User: The target is a STAS domain-containing protein from Hymenobacter, and the binder is a 63-residue minibinder.

Target: MNKPLTIHAGGHRGCLGLSLRGSCTTPADVAQLEQATRRLLASHPTRLWVDCQQLLEVSASGQRTLLRTESLARAAGVVCYWCGLSAHVLSQLATSGLQQLLQLRSAAEFEGPRYILPE

Starting design: SKEEDKKEAKRLRKEAEKLYDELLEAMDKFKDKNDKKQIEEIKKNGGLKIIKRIVELIKKLEQ

Predicted structure:
């Protein structure tokens, strides 16, 4: 059973964060992530920190959306860090090799706003 | 030199941006198929070559 994606966003100029929780598998999940990403990028940050500790599952469309997030950030001159991806999600990305295109960090390396992180 | 390095980095970043767009467009073509088939079709239709080139560009940019 797939938990619907929820996204907590926060931060300040220069350093913004997203915390992804649940699954990125349905069209609604995909749209939510893209919308959140575009909203944050519109404030012209220097870095975007994406907490993935509770990201449980990504479909092929979800994988595309993660790549699109990375691409949108790069086009805007924003450095995007993907923190704490699970072994399961990493293995899903590895079937296509897409994990190689993401700037991966451990959960502990997250430098975004800590108040958005899961309990 | 610093100037030559900056010009090369700009060139590599522009190539990477174009390749990201190509990969995303290719992935979008198969969005109506199930997950396994989407991944298979991306691989068959040049996705692996695009990914490999982006990885090469990222490595050069990190040097």
């Amino acid at each position: 059973m797939n938990k619907p994606l929820t996204i907590h966003a926060g931060g300040h100029r220069g350093c913004l964060g997203l915390s992804l929780r649940g699954s990125c598998t349905t069209p609604a999940d995909v749209a939510q992530l893209e919308q959140a990403t575009r909203r944050l990028l519109a404030s012209h940050p220097t870095r975007l920190w994406v907490d993935c500790q509770q990201l449980l599952e990504v479909s092929a469309s979800g994988q595309r959306t993660l790549l699109r997030t990375e691409s949108l950030a790069r086009a805007a001159g924003v450095v995007c860090y993907w923190c704490g991806l699970s072994a399961h999600v990493l293995s899903q990305l590895a079937t296509s090799g897409l994990q190689q295109l993401l700037q991966l960090r451990s959960a502990a390396e997250f430098e975004g706003p800590r108040y958005i992180l899961p309990e | 030199s610093k100037e030559e390095d900056k010009k090369e980095a700009k060139r590599l970043r522009k190539e990477a941006e174009k390749l990201y767009d190509e990969l995303l467009e290719a992935m979008d073509k198969f969005k109506d198929k199930n997950d396994k088939k989407q991944i298979e079709e991306i691989k068959k239709n040049g996705g692996l070559k695009i990914i490999k080139r982006i990885v090469e560009l990222i490595k050069k940019l990190e040097q």

How does the binder sit?

Reply: Its first helix lays Y20, L23, L24 and M27 along the target helix bearing R64 and L67, while binder D28 forms a salt bridge with R64. From the second helix, D35, Q38, I39 and K43 meet the target around A60, T95 and S96. The third sets I51, I54 and V55 against target Q100 and L101. All structures and effects described here are computed predictions, not measurements.

User: What does E15K do in the binder's first helix?

Reply: The predicted effect is negative. Neither side chain keeps a contact with the target, yet the binder sits differently. Reversing the charge may be responsible, but the contacts don't explain it.

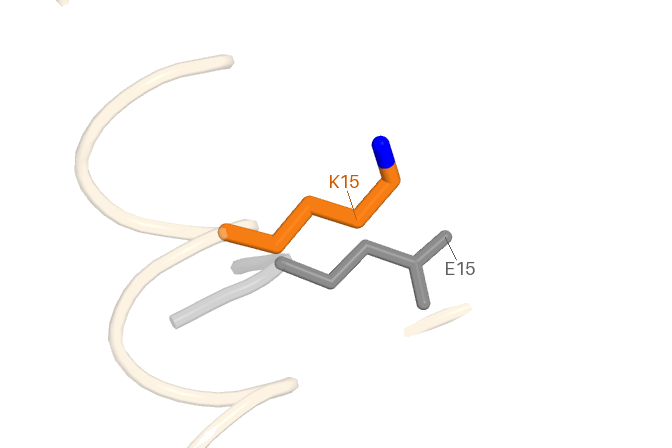
E15K, with the old binder overlaid on the new pose, the old side chain gray and the new orange; target residues, blue in close-ups, are too distant to appear. These views use one predicted model apiece and draw its polar contacts as dashes; the description keeps to bonds found in a majority of the models.

User: And L23I, on the same helix?

Reply: It comes out behind in the prediction. Leucine rests against target L67, whereas isoleucine finds no lasting partner and the binder shifts. Branching nearer the backbone probably fits this spot less well.

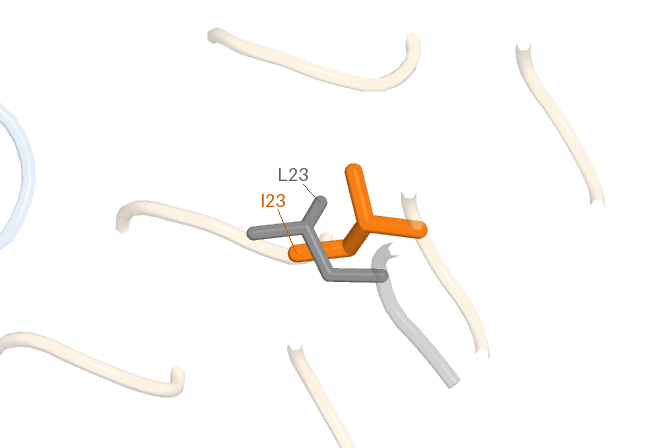
L23I, with the old binder overlaid on the new pose and no target residue near enough to draw.

User: What about D35M, in the second helix?

Reply: That is computed to be strongly unfavorable. Aspartate touches target S59 and A60 and hydrogen-bonds to the A60 backbone. With methionine the binder has no reliable placement, perhaps because that polar anchor is gone.

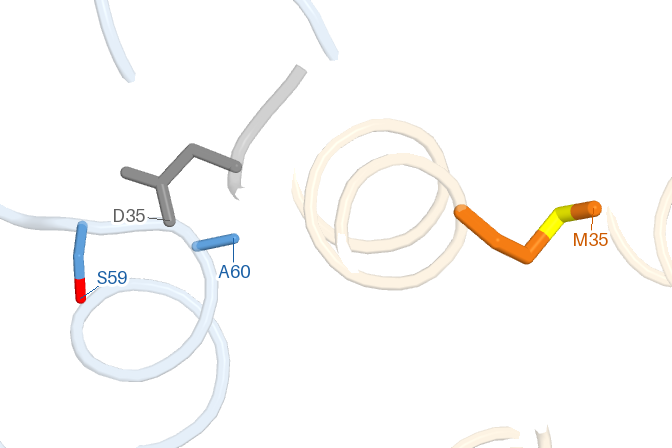
D35M, overlaid on the earlier pose beside target S59 and A60.

User: How does L23Q fare in the first helix?

Reply: It falls far behind in the prediction, and how the variant docks is uncertain. A polar amide is presumably a poor replacement for leucine against the hydrophobic target L67.

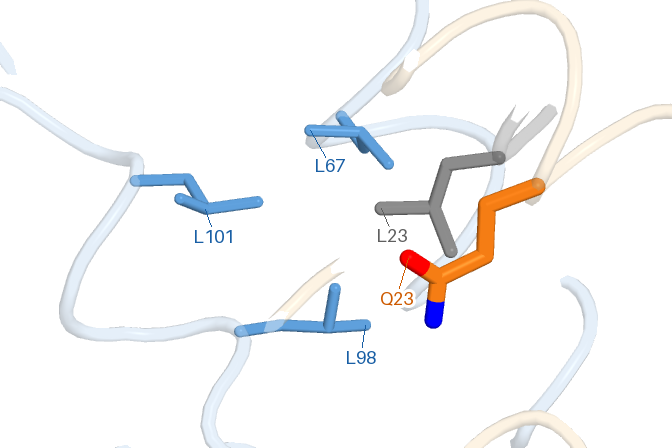
L23Q, overlaid on the earlier pose near target L67, L98 and L101.

User: What happens with D35K?

Reply: The predicted effect is strongly negative, with no dependable pose. Lysine reverses the charge and cannot accept a hydrogen bond, so it probably cannot replace aspartate at the backbone of target A60.

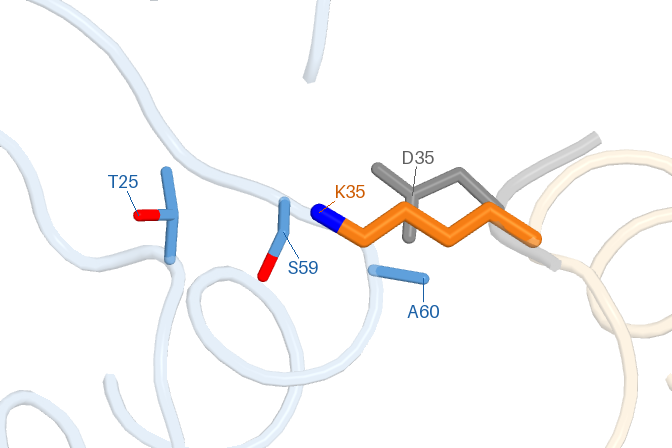
D35K, overlaid on the earlier pose near target T25, S59 and A60.

User: And L24R, in the first helix?

Reply: This substitution is computed to be very unfavorable. Leucine lies against target R64, L67 and R68, and its backbone hydrogen-bonds to R64. The variant cannot be placed with confidence, plausibly because it puts a positive charge among the target's arginines.

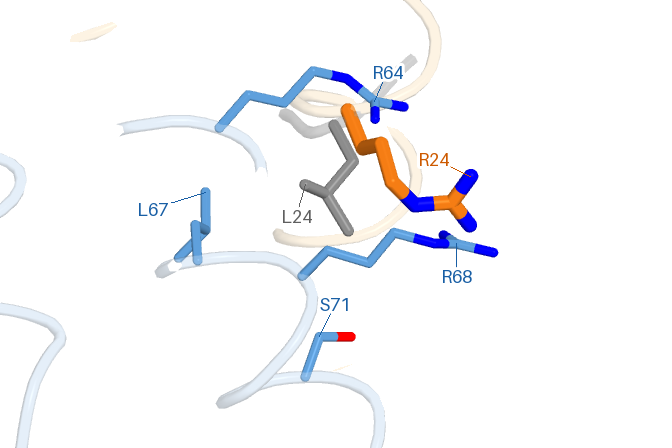
L24R, overlaid on the earlier pose near target R64, L67, R68 and S71.

User: What does I51V do in the third helix?

Reply: It comes out behind in the prediction. Both residues touch target L101, but valine is a carbon smaller and may fill the space less fully.

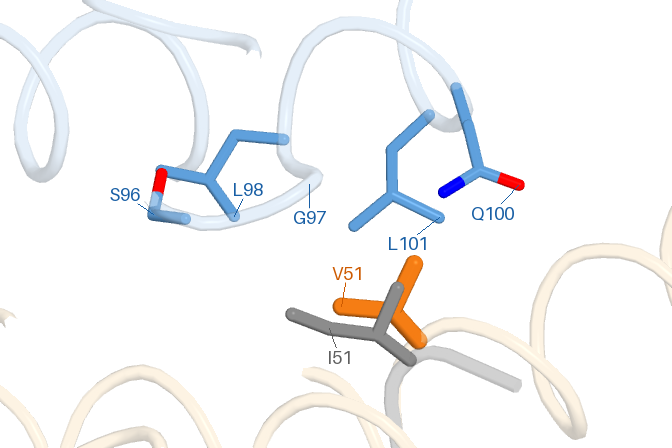
I51V beside target S96, G97, L98, Q100 and L101.

User: How about I39R, in the second helix?

Reply: Its predicted effect is negative. Isoleucine sits against target A60 and S96. Arginine instead reaches target Q63, Q92 and T95, hydrogen-bonding to Q63 and the backbones of V58 and Q92. Meanwhile, binder L24 loses its backbone bond to target R64. The new bonds may not repay that loss and the cost of taking a charge out of water.

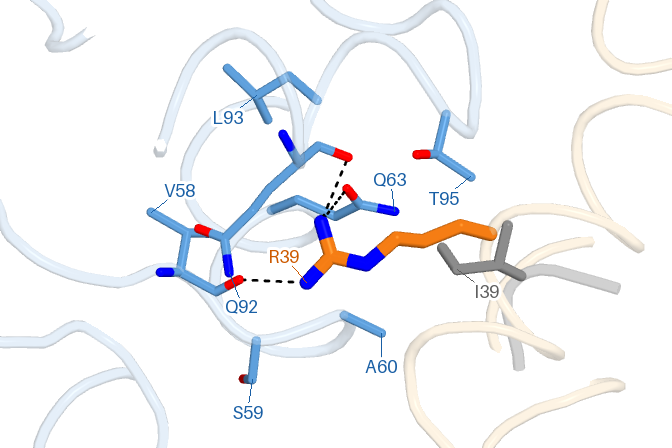
I39R among target residues including V58, A60, Q63, Q92 and T95.

User: And D35P?

Reply: Proline is computed to be unfavorable. It touches target A60 and Q63 but lacks aspartate's hydrogen bond. Binder K36 gains contact with target T95, while binder L24 loses its bond to target R64, and binder D28 and Q38 stop packing against R64 and A60, respectively. Together with methionine and lysine, this suggests that the aspartate anchor matters.

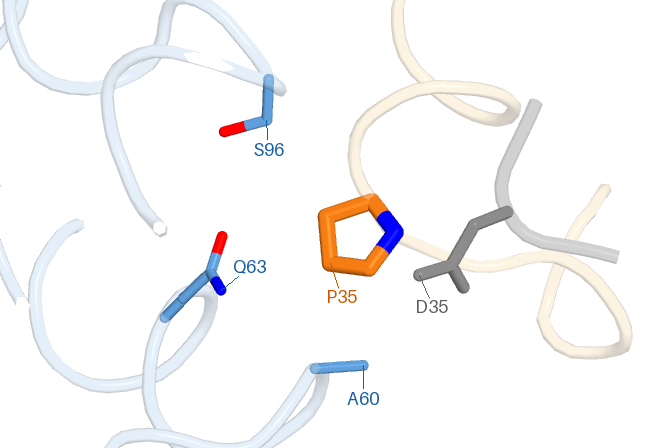
D35P near target A60, Q63 and S96, with the old binder overlaid on the new pose.

User: What about V55N, in the third helix?

Reply: The prediction puts it far behind. Valine leans on target Q100, while asparagine only grazes Q100 and L101. Losing that nonpolar packing is the likely cost.

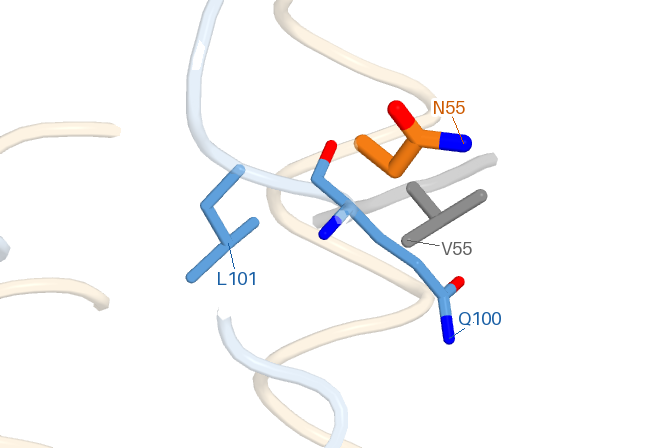
V55N beside target Q100 and L101.

User: What does D21Q do in the first helix?

Reply: The predicted effect is positive, and this variant replaces the starting sequence as the working design. Aspartate just brushes target S71, and glutamine just brushes target R68. Such faint contacts explain little, though glutamine's greater tendency to form helices may contribute.

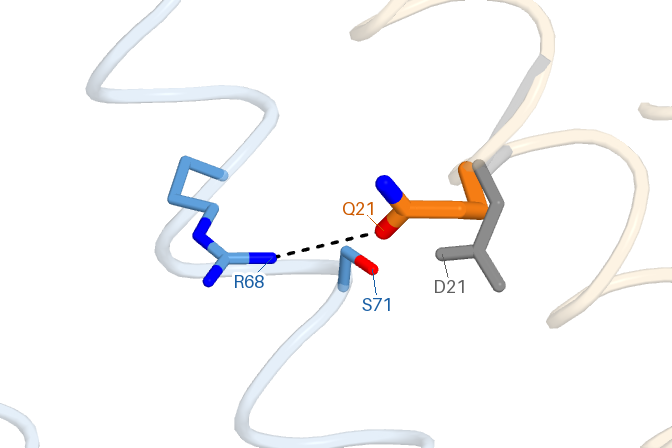
D21Q beside target R68 and S71.

User: And adding L48F, in the third helix?

Reply: That is computed to be unfavorable against the working design. Leucine hardly reaches target S96, whereas phenylalanine presses against it. A small polar serine may offer a bulky ring little in return.

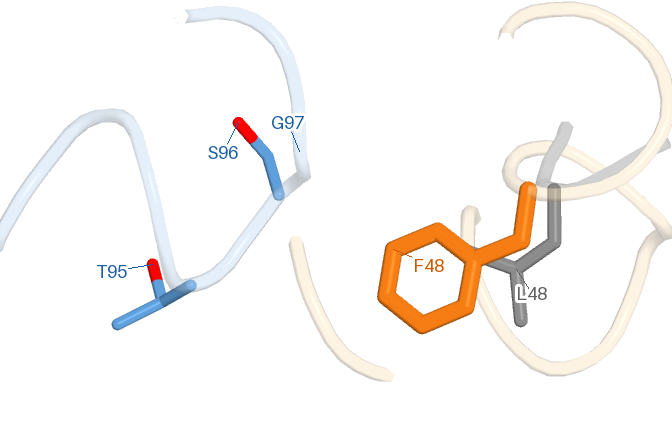
L48F near target T95, S96 and G97.

User: How does I42T fare in the second helix?

Reply: It comes out ahead in the prediction and joins D21Q in the working design. Neither isoleucine nor threonine holds a contact with the target, and binder I58 loses its packing against target R74. The contacts leave the gain unexplained.

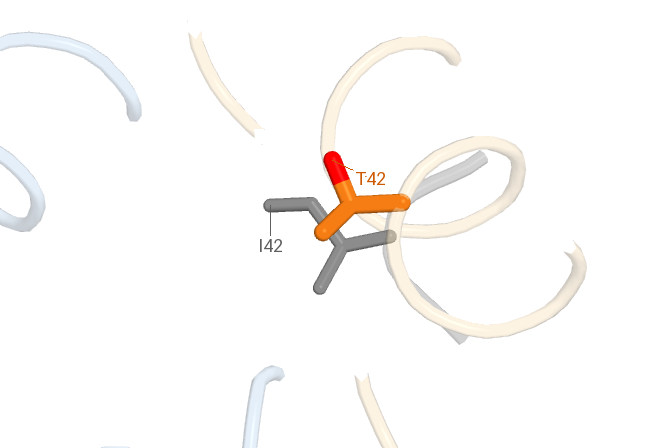
I42T, with no target residue near enough to draw.

User: What about E17W, in the first helix?

Reply: The predicted effect is strongly negative. Glutamate only skims target R74 and A75, while tryptophan settles against S71 and A75, and binder I58 picks up target L101. However, binder L24 loses its backbone bond to target R64, and binder Q38 leaves target A60. The large ring may pull the interface out of alignment.

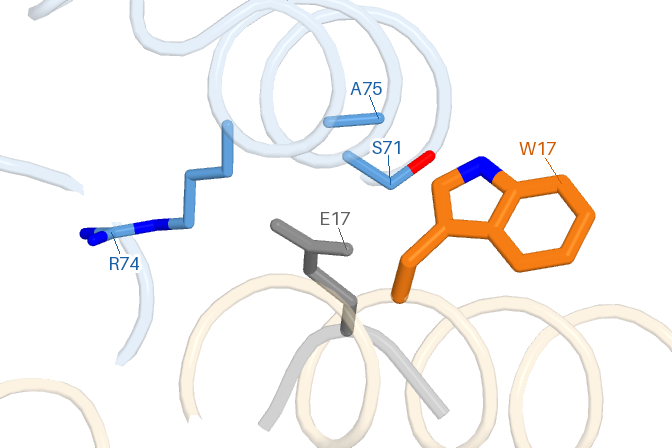
E17W beside target S71, R74 and A75.

User: And D28P, further along that helix?

Reply: It trails the working design in the prediction. Proline gives up aspartate's packing and salt bridge with target R64, and it may distort the helix. The backbone of binder M27 gains a bond to R64, but binder I39 leaves target S96 and binder K43 loses its bond to target T95.

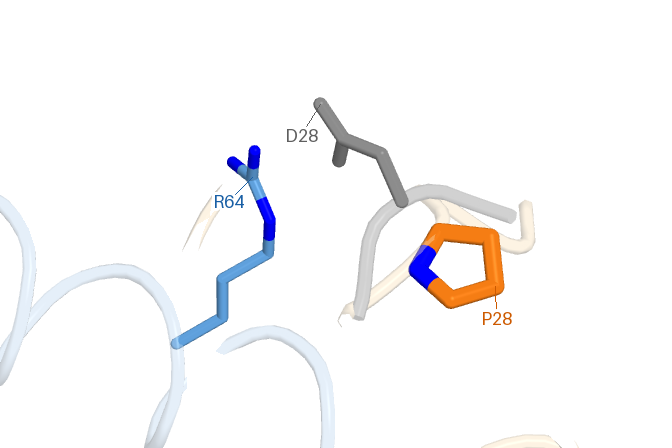
D28P beside target R64.

User: What does D28W do there?

Reply: Tryptophan is computed to be highly unfavorable, leaving the binder's placement uncertain. Like proline, it removes the charge that pairs with target R64, and its bulk may add to the cost.

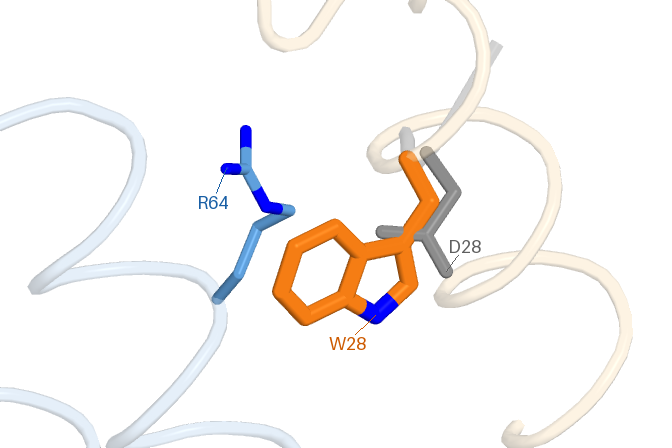
D28W beside target R64.

User: How about Q38R, in the second helix?

Reply: It comes out far behind in the prediction. Glutamine rests on target A60, and with arginine no trustworthy pose emerges. The added length or positive charge may be hard to accommodate.

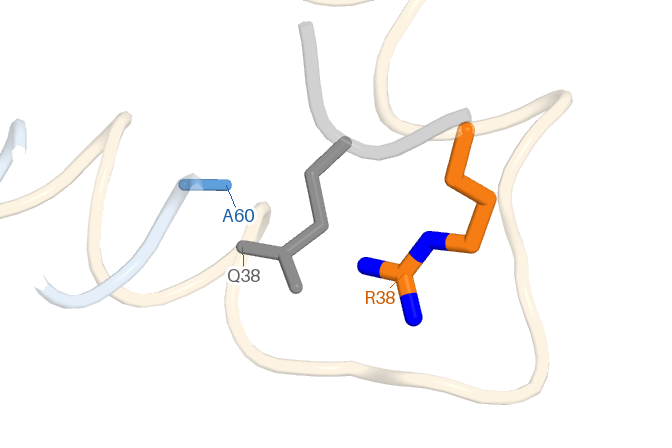
Q38R, overlaid on the earlier pose beside target A60.

User: And M27Y, in the first helix?

Reply: The predicted effect is large and negative. Tyrosine keeps methionine's contact with target R64, adds L98 and hydrogen-bonds to S96. Binder V55 and I58 also gain target L101 and R74, respectively. But binder Y20 loses both its packing on target L101 and its bond to that backbone, and binder Q21 loses a hydrogen bond to target S71. Fitting the rigid ring seems to displace more valuable contacts.

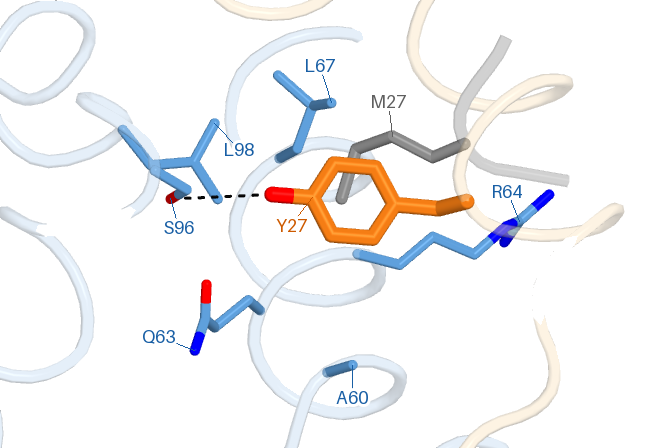
M27Y among target residues including R64, L67, S96 and L98.

User: Which design is best overall?

Reply: The one carrying D21Q and I42T, which comes out far ahead of the start in the prediction and has a confidently modelled interface.

Final design: SKEEDKKEAKRLRKEAEKLYQELLEAMDKFKDKNDKKQIEETKKNGGLKIIKRIVELIKKLEQ

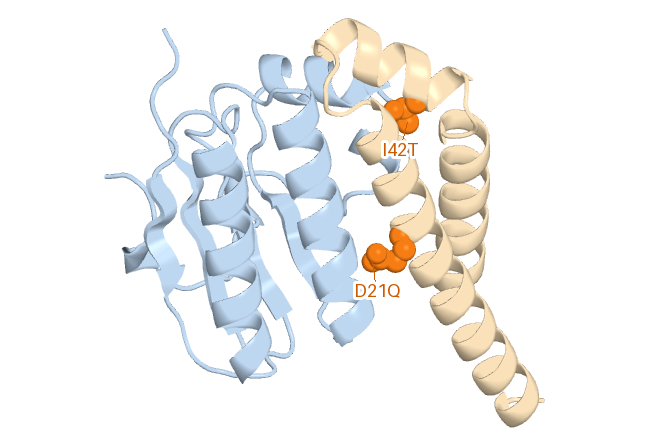
The final complex, with the target pale blue, the binder pale orange, and binder Q21 and T42 as orange spheres.

User: What does this target want from a binder?

Reply: The predictions favor a hydrophobic face on the first helix, with leucines at 23 and 24 against target L67 and a flexible methionine at 27. Binder Y20 spans target L67 to R74 and reaches L101, though no variant tests it. On the third helix, they favor nonpolar I51 and V55 against target L101 and Q100.

Around that core, they favor aspartate at binder position 28 for target R64, aspartate at 35 for the target A60 backbone, and glutamine at 38. The computed gains come from glutamine at 21, on the rim, and threonine at 42, away from direct contact.

They disfavor new positive charges at binder positions 15, 24, 35, 38 and 39, polar amides at 23 and 55, proline at 28 and 35, and aromatic rings at 17, 27, 28 and 48. Several variants add contacts and still fall behind, so a new contact needs weighing against what it displaces.